# Substitutions in a minibinder against a bacterial VapC toxin

The target is a bacterial VapC family toxin from a type II toxin-antitoxin system.

Target sequence: MEPRRVLIDTNVVLWAASDTHRLSRRARSTLNDAATRPWLSAVTGVEIATKVAIGKLRLDLPAGEFIAEGSRSLGAAVLPVTMEHALGVSDLPMHHRDPFDRLLVAQARSEGLAILTADRVFARYDVEVIW

Starting binder sequence: SKEGEIFFRRIFFSDDPEEQREEIKKLVKSVYEALKEAAEKGINATIYFSFPASALPKENLKYLLDSLAEKGIEYEKRITAQGRIVLRLKLKKQ

Computed backbone of the complex, before any changes:
């Protein structure tokens, strides 16, 4: 059985840490499944660090420690941003304005990952969305 | 047999005890399949589950542990200072 390779969006990381009731049944099932290979993007790291720095997100830990603990507890590998990922943004239709979301889509397409996200706009791209 | 691999999974249960039973069935099945697949490749895998002790009522915790045992999965249960249950899971040797 091939493992389920999944890219976790930023809100899901935050909800898994502090608001787990916001996870859908399918999100919980996916995250719980021993065959799931979850990935956490460096894009999520940038988004969280940026929002903390500008006061739009408050964490009980420094952003780096929050990300490290989140990835470890979820069993997620960290996905770096490559030039291929970055340039892949230019091929996307303009469904999102947020560059973080566009980068996540580009990564998912390039790496053949499904995206675990509550944001239905992601379904407008040619990526598999789990929620 | 080869040296073991270690996998960690934080488990997210529904608040609904009836829904938890289905979640437990799926979870145990996925653990068994993952451990069996590793064993077929000669890998002696260990899976750690972690979840809050308060997440499961006693009857559902018993259901989880009994279901693991029925599948031939050995477990060692501990409770951390933070009130989390940690289950160490391995396929029972024959």
């Amino acid at each position: 059985m091939e493992p389920r390779r999944v890219l976790i969006d930023t809100n899901v990381v935050l909800w898994a840490a502090s608001d787990t009731h916001r996870l859908s049944r399918r999100a919980r099932s996916t995250l719980n499944d021993a065959a799931t290979r979850p990935w956490l993007s460096a894009v999520t790291g940038v988004e969280i660090a940026t929002k903390v720095a500008i006061g739009k997100l408050r964490l009980d830990l420094p952003a780096g420690e929050f990300i490290a603990e989140g990835s470890r507890s979820l069993g997620a590998a960290v996905l770096p941003v490559t030039m291929e990922h970055a340039l892949g943004v230019s091929d996307l239709p303009m469904h999102h304005r947020d560059p973080f979301d566009r980068l996540l889509v580009a990564q998912a397409r390039s790496e053949g990952l499904a995206i675990l996200t509550a944001d239905r706009v992601f379904a407008r791209y040619d990526v598999e969305v789990i929620w | 047999s080869k040296e073991g691999e270690i996998f960690f999974r934080r488990i997210f249960f529904s608040d609904d005890p009836e829904e938890q039973r289905e979640e437990i069935k799926k979870l145990v099945k996925s653990v068994y399949e993952a451990l069996k697949e590793a064993a077929e490749k000669g890998i002696n895998a260990t899976i750690y589950f972690s979840f809050p002790a308060s997440a499961l009522p006693k009857e559902n915790l018993k259901y989880l542990l009994d279901s693991l045992a029925e599948k031939g999965i050995e477990y060692e249960k501990r409770i951390t200072a933070q009130g989390r249950i940690v289950l160490r899971l391995k396929l029972k040797k024959q």

Nothing here was measured: all structures and effects on binding are computed predictions.

## 1. F8I and R9M

Predicted affinity decreases sharply, and the mutant has no reliable pose. In the starting binder's loop, Phe8 rests against target Ser73, while Arg9 hydrogen-bonds to the backbone of target Asp33, Ala34 and Thr36. Methionine cannot donate those bonds and isoleucine lacks the aromatic ring, so either substitution could be responsible.

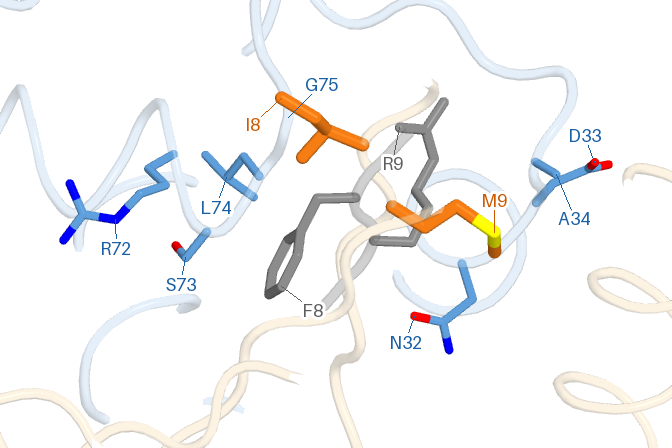
R9M and F8I near target Asp33, Ala34 and Ser73, with old side chains gray, new ones orange and target residues blue. Throughout, dashed lines are the polar contacts of just the one model drawn; some don't hold up in repeat predictions, and the text doesn't count them.

## 2. F8E, F12K, E37S and E74D

This mutant is predicted to bind far worse and cannot be placed with confidence. Binder Phe12, in the same loop, normally nestles among target Ala16, Thr20, Leu23, Arg28, Leu31 and Leu74. Binder Glu37 and Glu74 have little or no contact, so suspicion falls on replacing the two rings with charged groups.

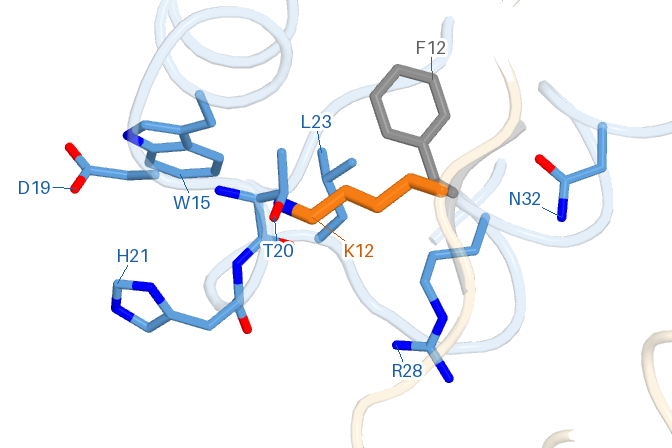
F12K, overlaid on the earlier pose, near target Thr20, Leu23 and Arg28.

## 3. R9E

Alone, R9E is predicted to be strongly deleterious, leaving no credible pose. Binder Arg9 lies near target Arg37, so reversing its charge might look attractive. Backbone carbonyls need hydrogen-bond donors, however, and glutamate offers only acceptors, which probably outweighs any relief of repulsion.

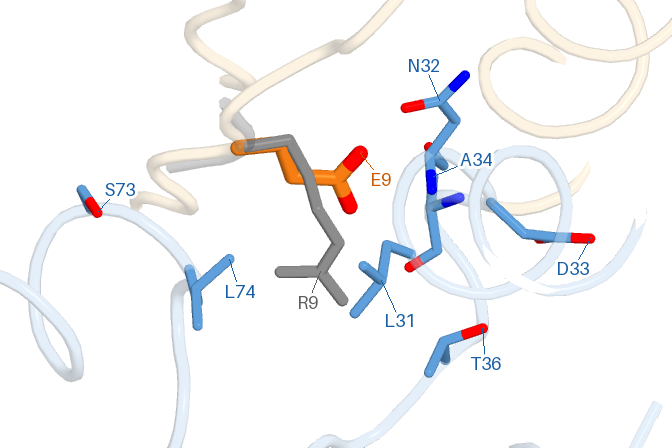
R9E, overlaid on the earlier pose, near target Asp33, Ala34 and Thr36.

## 4. F12K, K26E, K36R and I85V

The mutant comes out far behind in the prediction, with its position on the target unresolved. Binder Lys26 only grazes target Ser29, and binder Lys36 and Ile85 make no lasting contact. Losing the Phe12 ring is the likeliest cause, although this combination cannot isolate it.

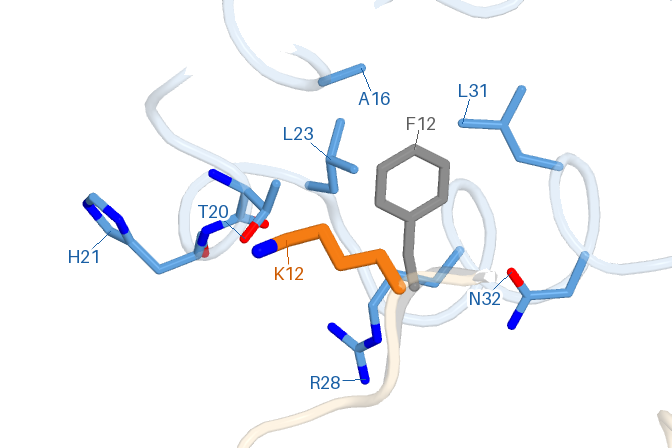
F12K, overlaid on the earlier pose, near target Ala16, Leu23 and Leu31.

## 5. F12A

Predicted affinity decreases greatly, and no dependable pose emerges. Alanine adds no charge but cuts the binder's side chain back to a methyl group. This suggests that filling the pocket lined by target Leu23, Leu31 and Leu74 matters in itself.

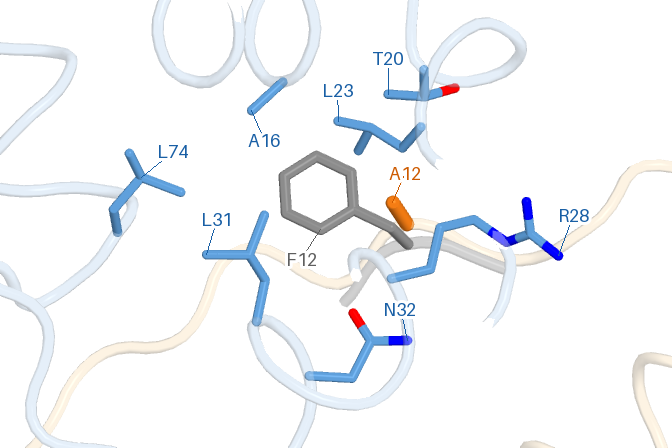
F12A beside target Leu23, Leu31 and Leu74.

## 6. F12K

By itself, F12K is predicted to bind far worse, again without a settled pose. Lysine is long but probably a poor replacement for a ring, since it brings positive charge into a largely nonpolar pocket bordered by target Arg28. This substitution would suffice to explain mutants 2 and 4.

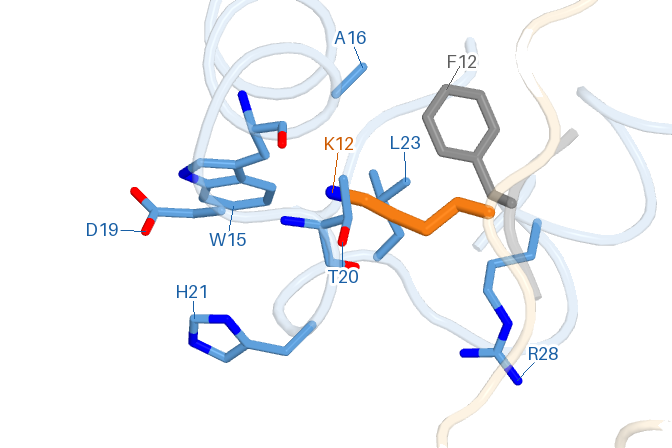
F12K, overlaid on the earlier pose, near target Ala16, Thr20 and Arg28.

## 7. K26E

The modelled interface improves, and this becomes the best design so far. On the binder's first helix, Lys26 merely brushed target Ser29. Glu26 hydrogen-bonds to that serine and forms a salt bridge with target Arg25, joining binder Glu19 and Glu23 opposite a positive patch. The same substitution was present in mutant 4, where F12K evidently masked its benefit.

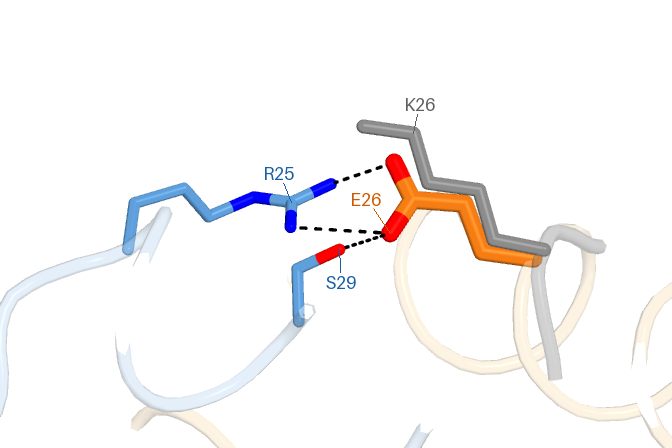
K26E beside target Arg25 and Ser29.

## 8. F8M

F8M is predicted to be highly deleterious. Binder Phe8 lay against target Ser73, whereas Met8 keeps no stable contact. Hydrophobicity alone seems insufficient here. The ring may also help shape the loop, since the loss is large for so modest a contact.

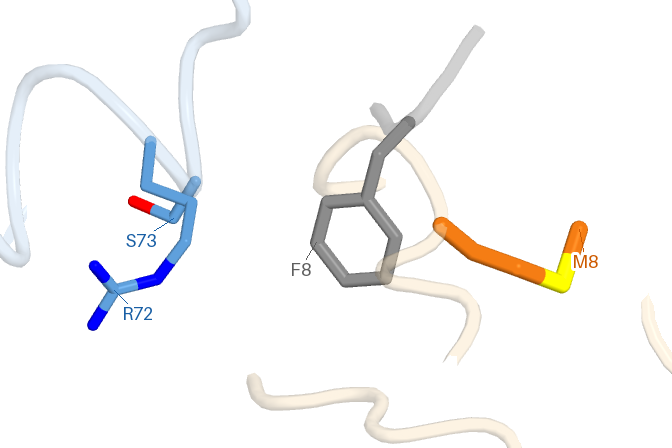
F8M near target Arg72 and Ser73.

## 9. R10Q

This substitution is predicted to be neutral and is not kept. Like Arg10, binder Gln10 hydrogen-bonds to the backbone of target Ala16 and lies against target Ser73, pairing with it backbone to backbone. An added hydrogen bond to Ser73 brings no clear gain. This loop position apparently works without a positive charge.

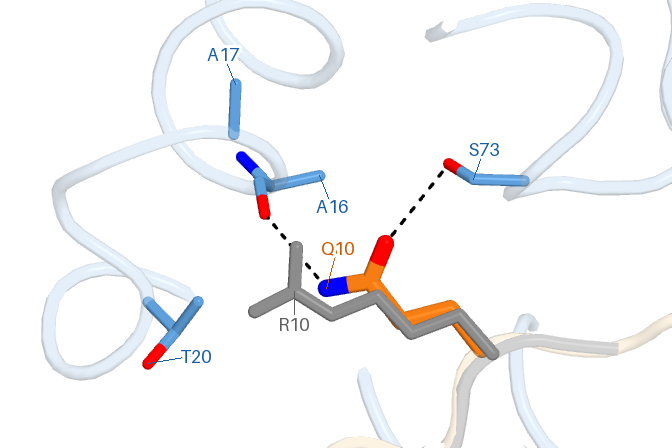
R10Q beside target Ala16 and Ser73.

## 10. R9H and I47M

The pair comes out behind in the prediction. Binder Arg9 was bonded to the backbone of target Ala34 and Thr36, but the shorter His9 only skims this region. Met47, on the binder's first strand, sits more closely against target Ala34 than isoleucine did. That packing plausibly fails to repay the lost hydrogen bonds.

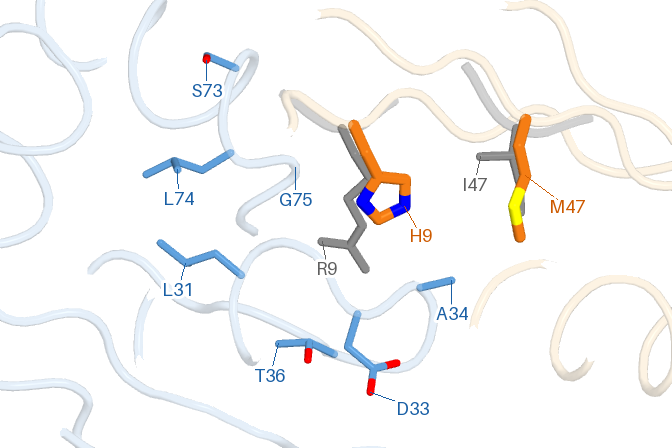
R9H and I47M near target Asp33, Ala34 and Thr36.

## 11. R9T, F13D, E26N and L27Y

Predicted affinity decreases steeply, with no trustworthy pose. In the binder, threonine lacks the reach of Arg9, and asparagine cannot reproduce the salt bridge from Glu26 to target Arg25. Binder Phe13 and Leu27 had only glancing contacts with target Arg28 and Asn32, respectively. Several losses may be adding up.

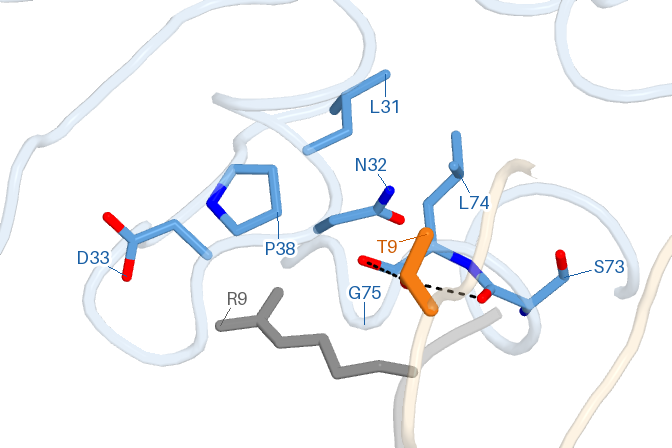
R9T near target Leu31, Asp33 and Leu74.

## 12. I11L, L27A, E33D and F49R

This mutant is predicted to bind better and becomes the best design so far. On the binder's first strand, Phe49 had no persistent contact, but Arg49 hydrogen-bonds to the backbone of target Asn32. Binder Leu11 packs against Asn32 as isoleucine did, while binder Ala27 and Asp33 stay clear of the target.

Elsewhere, binder Arg9 gains a bond to the backbone of target Leu31 and packs against target Thr36. Binder Phe7 settles against target Ala34, and binder Arg10 loses its packing with target Ser73. The new backbone bonds are a plausible source of the gain, but no single substitution can be credited.

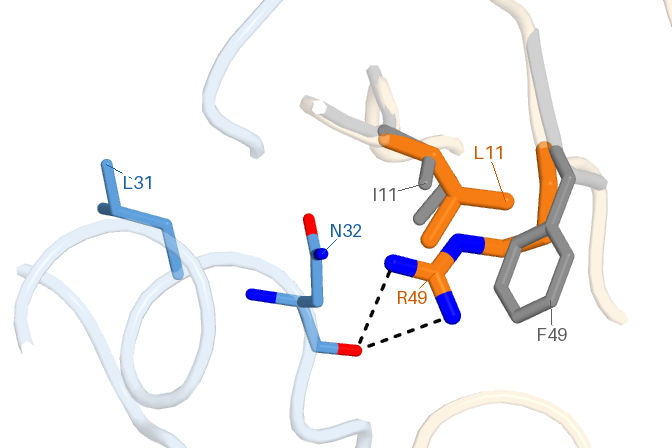
I11L and F49R beside target Leu31 and Asn32.

## 13. R9W, L11K, D15V and E23D

The combination is predicted to be severely deleterious and yields no convincing pose. Binder Arg9 now bonds to the backbone of target Leu31, Asp33, Ala34, Thr36 and Leu74, a network tryptophan is unlikely to match. L11K puts charge where leucine met target Asn32, and E23D shortens a salt-bridge partner of target Arg28. Binder Asp15 only grazed target His21. The individual costs remain unknown.

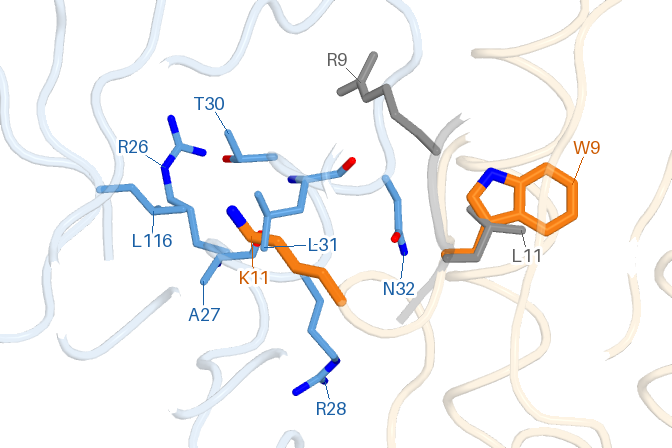
R9W and L11K, overlaid on the earlier pose, near target Arg28, Leu31 and Asn32.

## 14. F8E and E23R

Predicted affinity decreases dramatically, and the pose becomes uncertain. E23R turns the salt bridge with target Arg28 into a likely repulsion. Binder Phe8 only lightly touches target Arg72 and Gly75 at this stage, but mutant 8 suggests that removing its ring can also be costly.

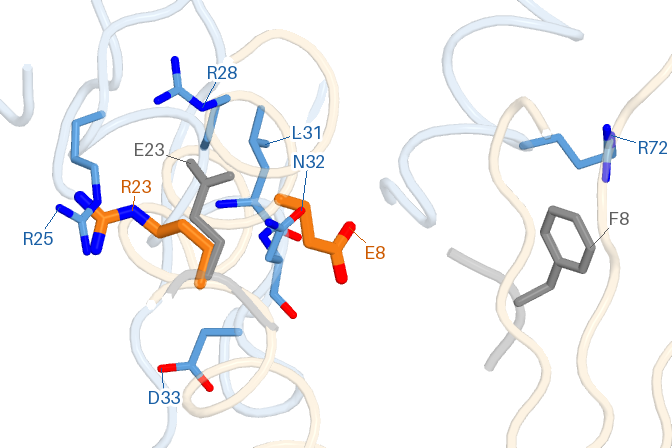
F8E and E23R, overlaid on the earlier pose, near target Arg25, Arg28 and Arg72.

## 15. F7P and V86E

The mutant comes out ahead in the prediction and is now the best design so far. The contacts do not explain why. Binder Phe7 packed against target Ala34, whereas Pro7 just grazes target Arg72, and strand position 86 has no steady contact in either form. Binder Arg9 even loses its bond to target Ala34 and its packing against target Thr36. Proline might stiffen the loop favorably, but neither substitution is tested alone.

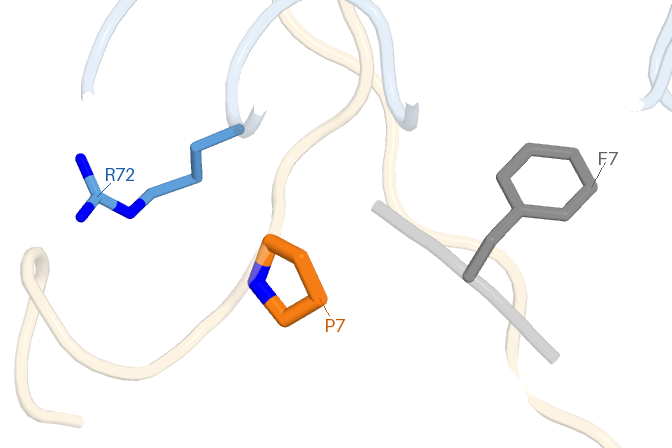
F7P near target Arg72, with the old binder overlaid on the new pose.

## 16. F13M and E26Q

The modelled interface deteriorates markedly. Binder Met13 brushes target Arg28 just as phenylalanine did. Binder Gln26, though similar in size to glutamate, loses the salt bridge to target Arg25 and the hydrogen bond to target Ser29. Together with mutant 7, this points to the value of negative charge, though F13M may contribute.

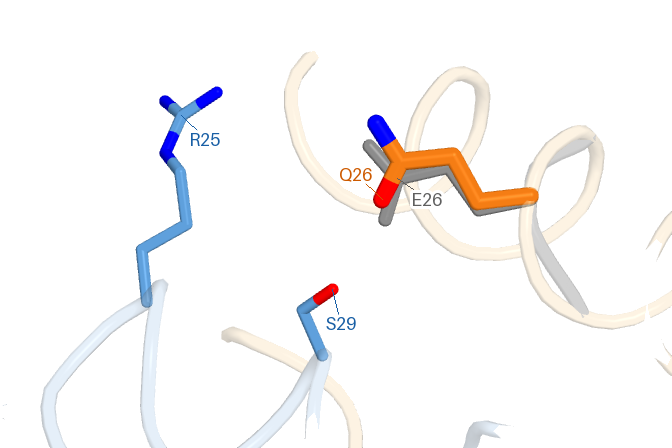
E26Q beside target Arg25 and Ser29.

## 17. S14A

With S14A, the binder is predicted to bind worse. Either residue makes only marginal contact with target Arg28, and binder Phe8 actually gains packing against target Arg72 and Ser73. The contacts leave the loss unexplained; perhaps the serine hydroxyl supports the loop's shape.

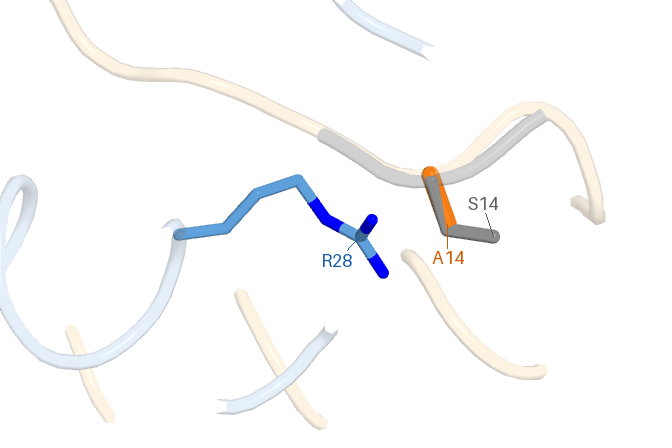
S14A near target Arg28.

## 18. F8Y, F12I, F13Y and V31A

These substitutions come out far behind in the prediction. Binder Ile12 stays in the pocket but no longer reaches target Ala16 or Leu74, and binder Tyr8 loses the light contacts of Phe8. Binder Tyr13 and Ala31 remain peripheral. Binder Arg10 regains packing with target Ser73, but binder Arg9 loses its bond to target Leu31. An underfilled pocket is a reasonable suspect, though not an isolated one.

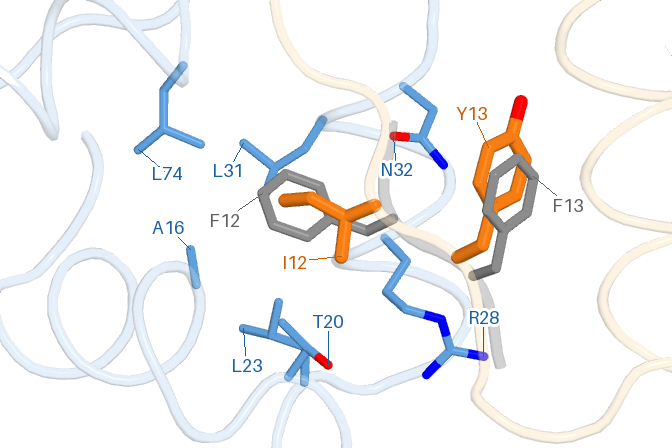
F12I and F13Y near target Ala16, Arg28 and Leu74.

## 19. F12A and D15N

Predicted affinity decreases, though less drastically than in mutant 5. Binder Ala12 still meets target Thr20 and Arg28 and keeps its backbone bond to target Asn32, but loses target Ala16, Leu23, Leu31 and Leu74. Binder Arg9 also loses its bond to target Asp33.

In exchange, binder Asn15 packs against target His21, binder Arg10 packs against target Ser73, and the backbone of binder Phe13 bonds to target Thr20. These contacts or the earlier retained substitutions may cushion the loss of the ring.

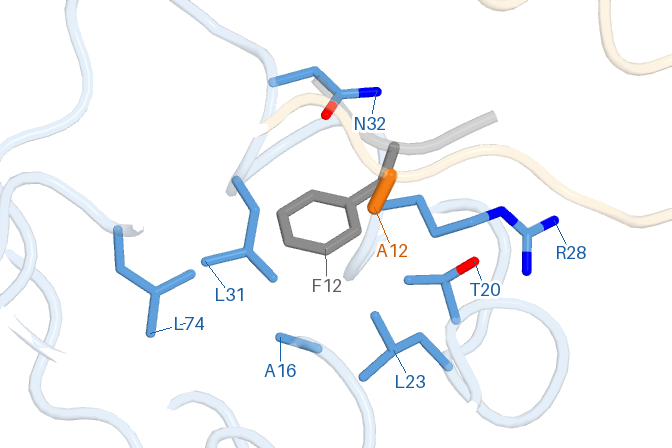
F12A beside target Thr20, Leu23, Arg28 and Leu31.

## What the predictions favor

The best design overall is mutant 15, carrying F7P, I11L, K26E, L27A, E33D, F49R and V86E. It is predicted to bind far better than the starting design, with a confidently modelled interface.

Final binder sequence: SKEGEIPFRRLFFSDDPEEQREEIKEAVKSVYDALKEAAEKGINATIYRSFPASALPKENLKYLLDSLAEKGIEYEKRITAQGRIELRLKLKKQ

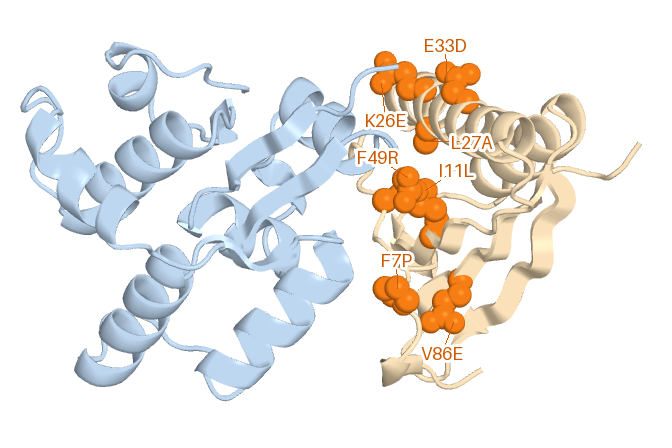
The final complex, with the target pale blue, the binder pale orange and side chains that differ from the start as orange spheres.

The predictions favor a binder loop anchored by Phe12, whose ring fills the target's leucine-lined pocket, and Arg9, whose long hydrogen-bond donor reaches the backbone of target Leu31, Asp33, Thr36 and Leu74. Between them, position 10 accepts arginine or glutamine, and position 11 offers an aliphatic side chain to target Asn32. Binder Phe8 and Ser14 are worth keeping despite their sparse contacts.

On the binder's helix, glutamates at 19, 23 and 26 complement target Arg25 and Arg28, while Ser30 bonds to the backbone of target Ala34. From the binder's strand, Arg49 adds a bond to the backbone of target Asn32.

The predictions argue against shrinking or charging position 12, replacing Arg9 or Phe8, and neutralizing or reversing the acidic charges that face the target's arginines.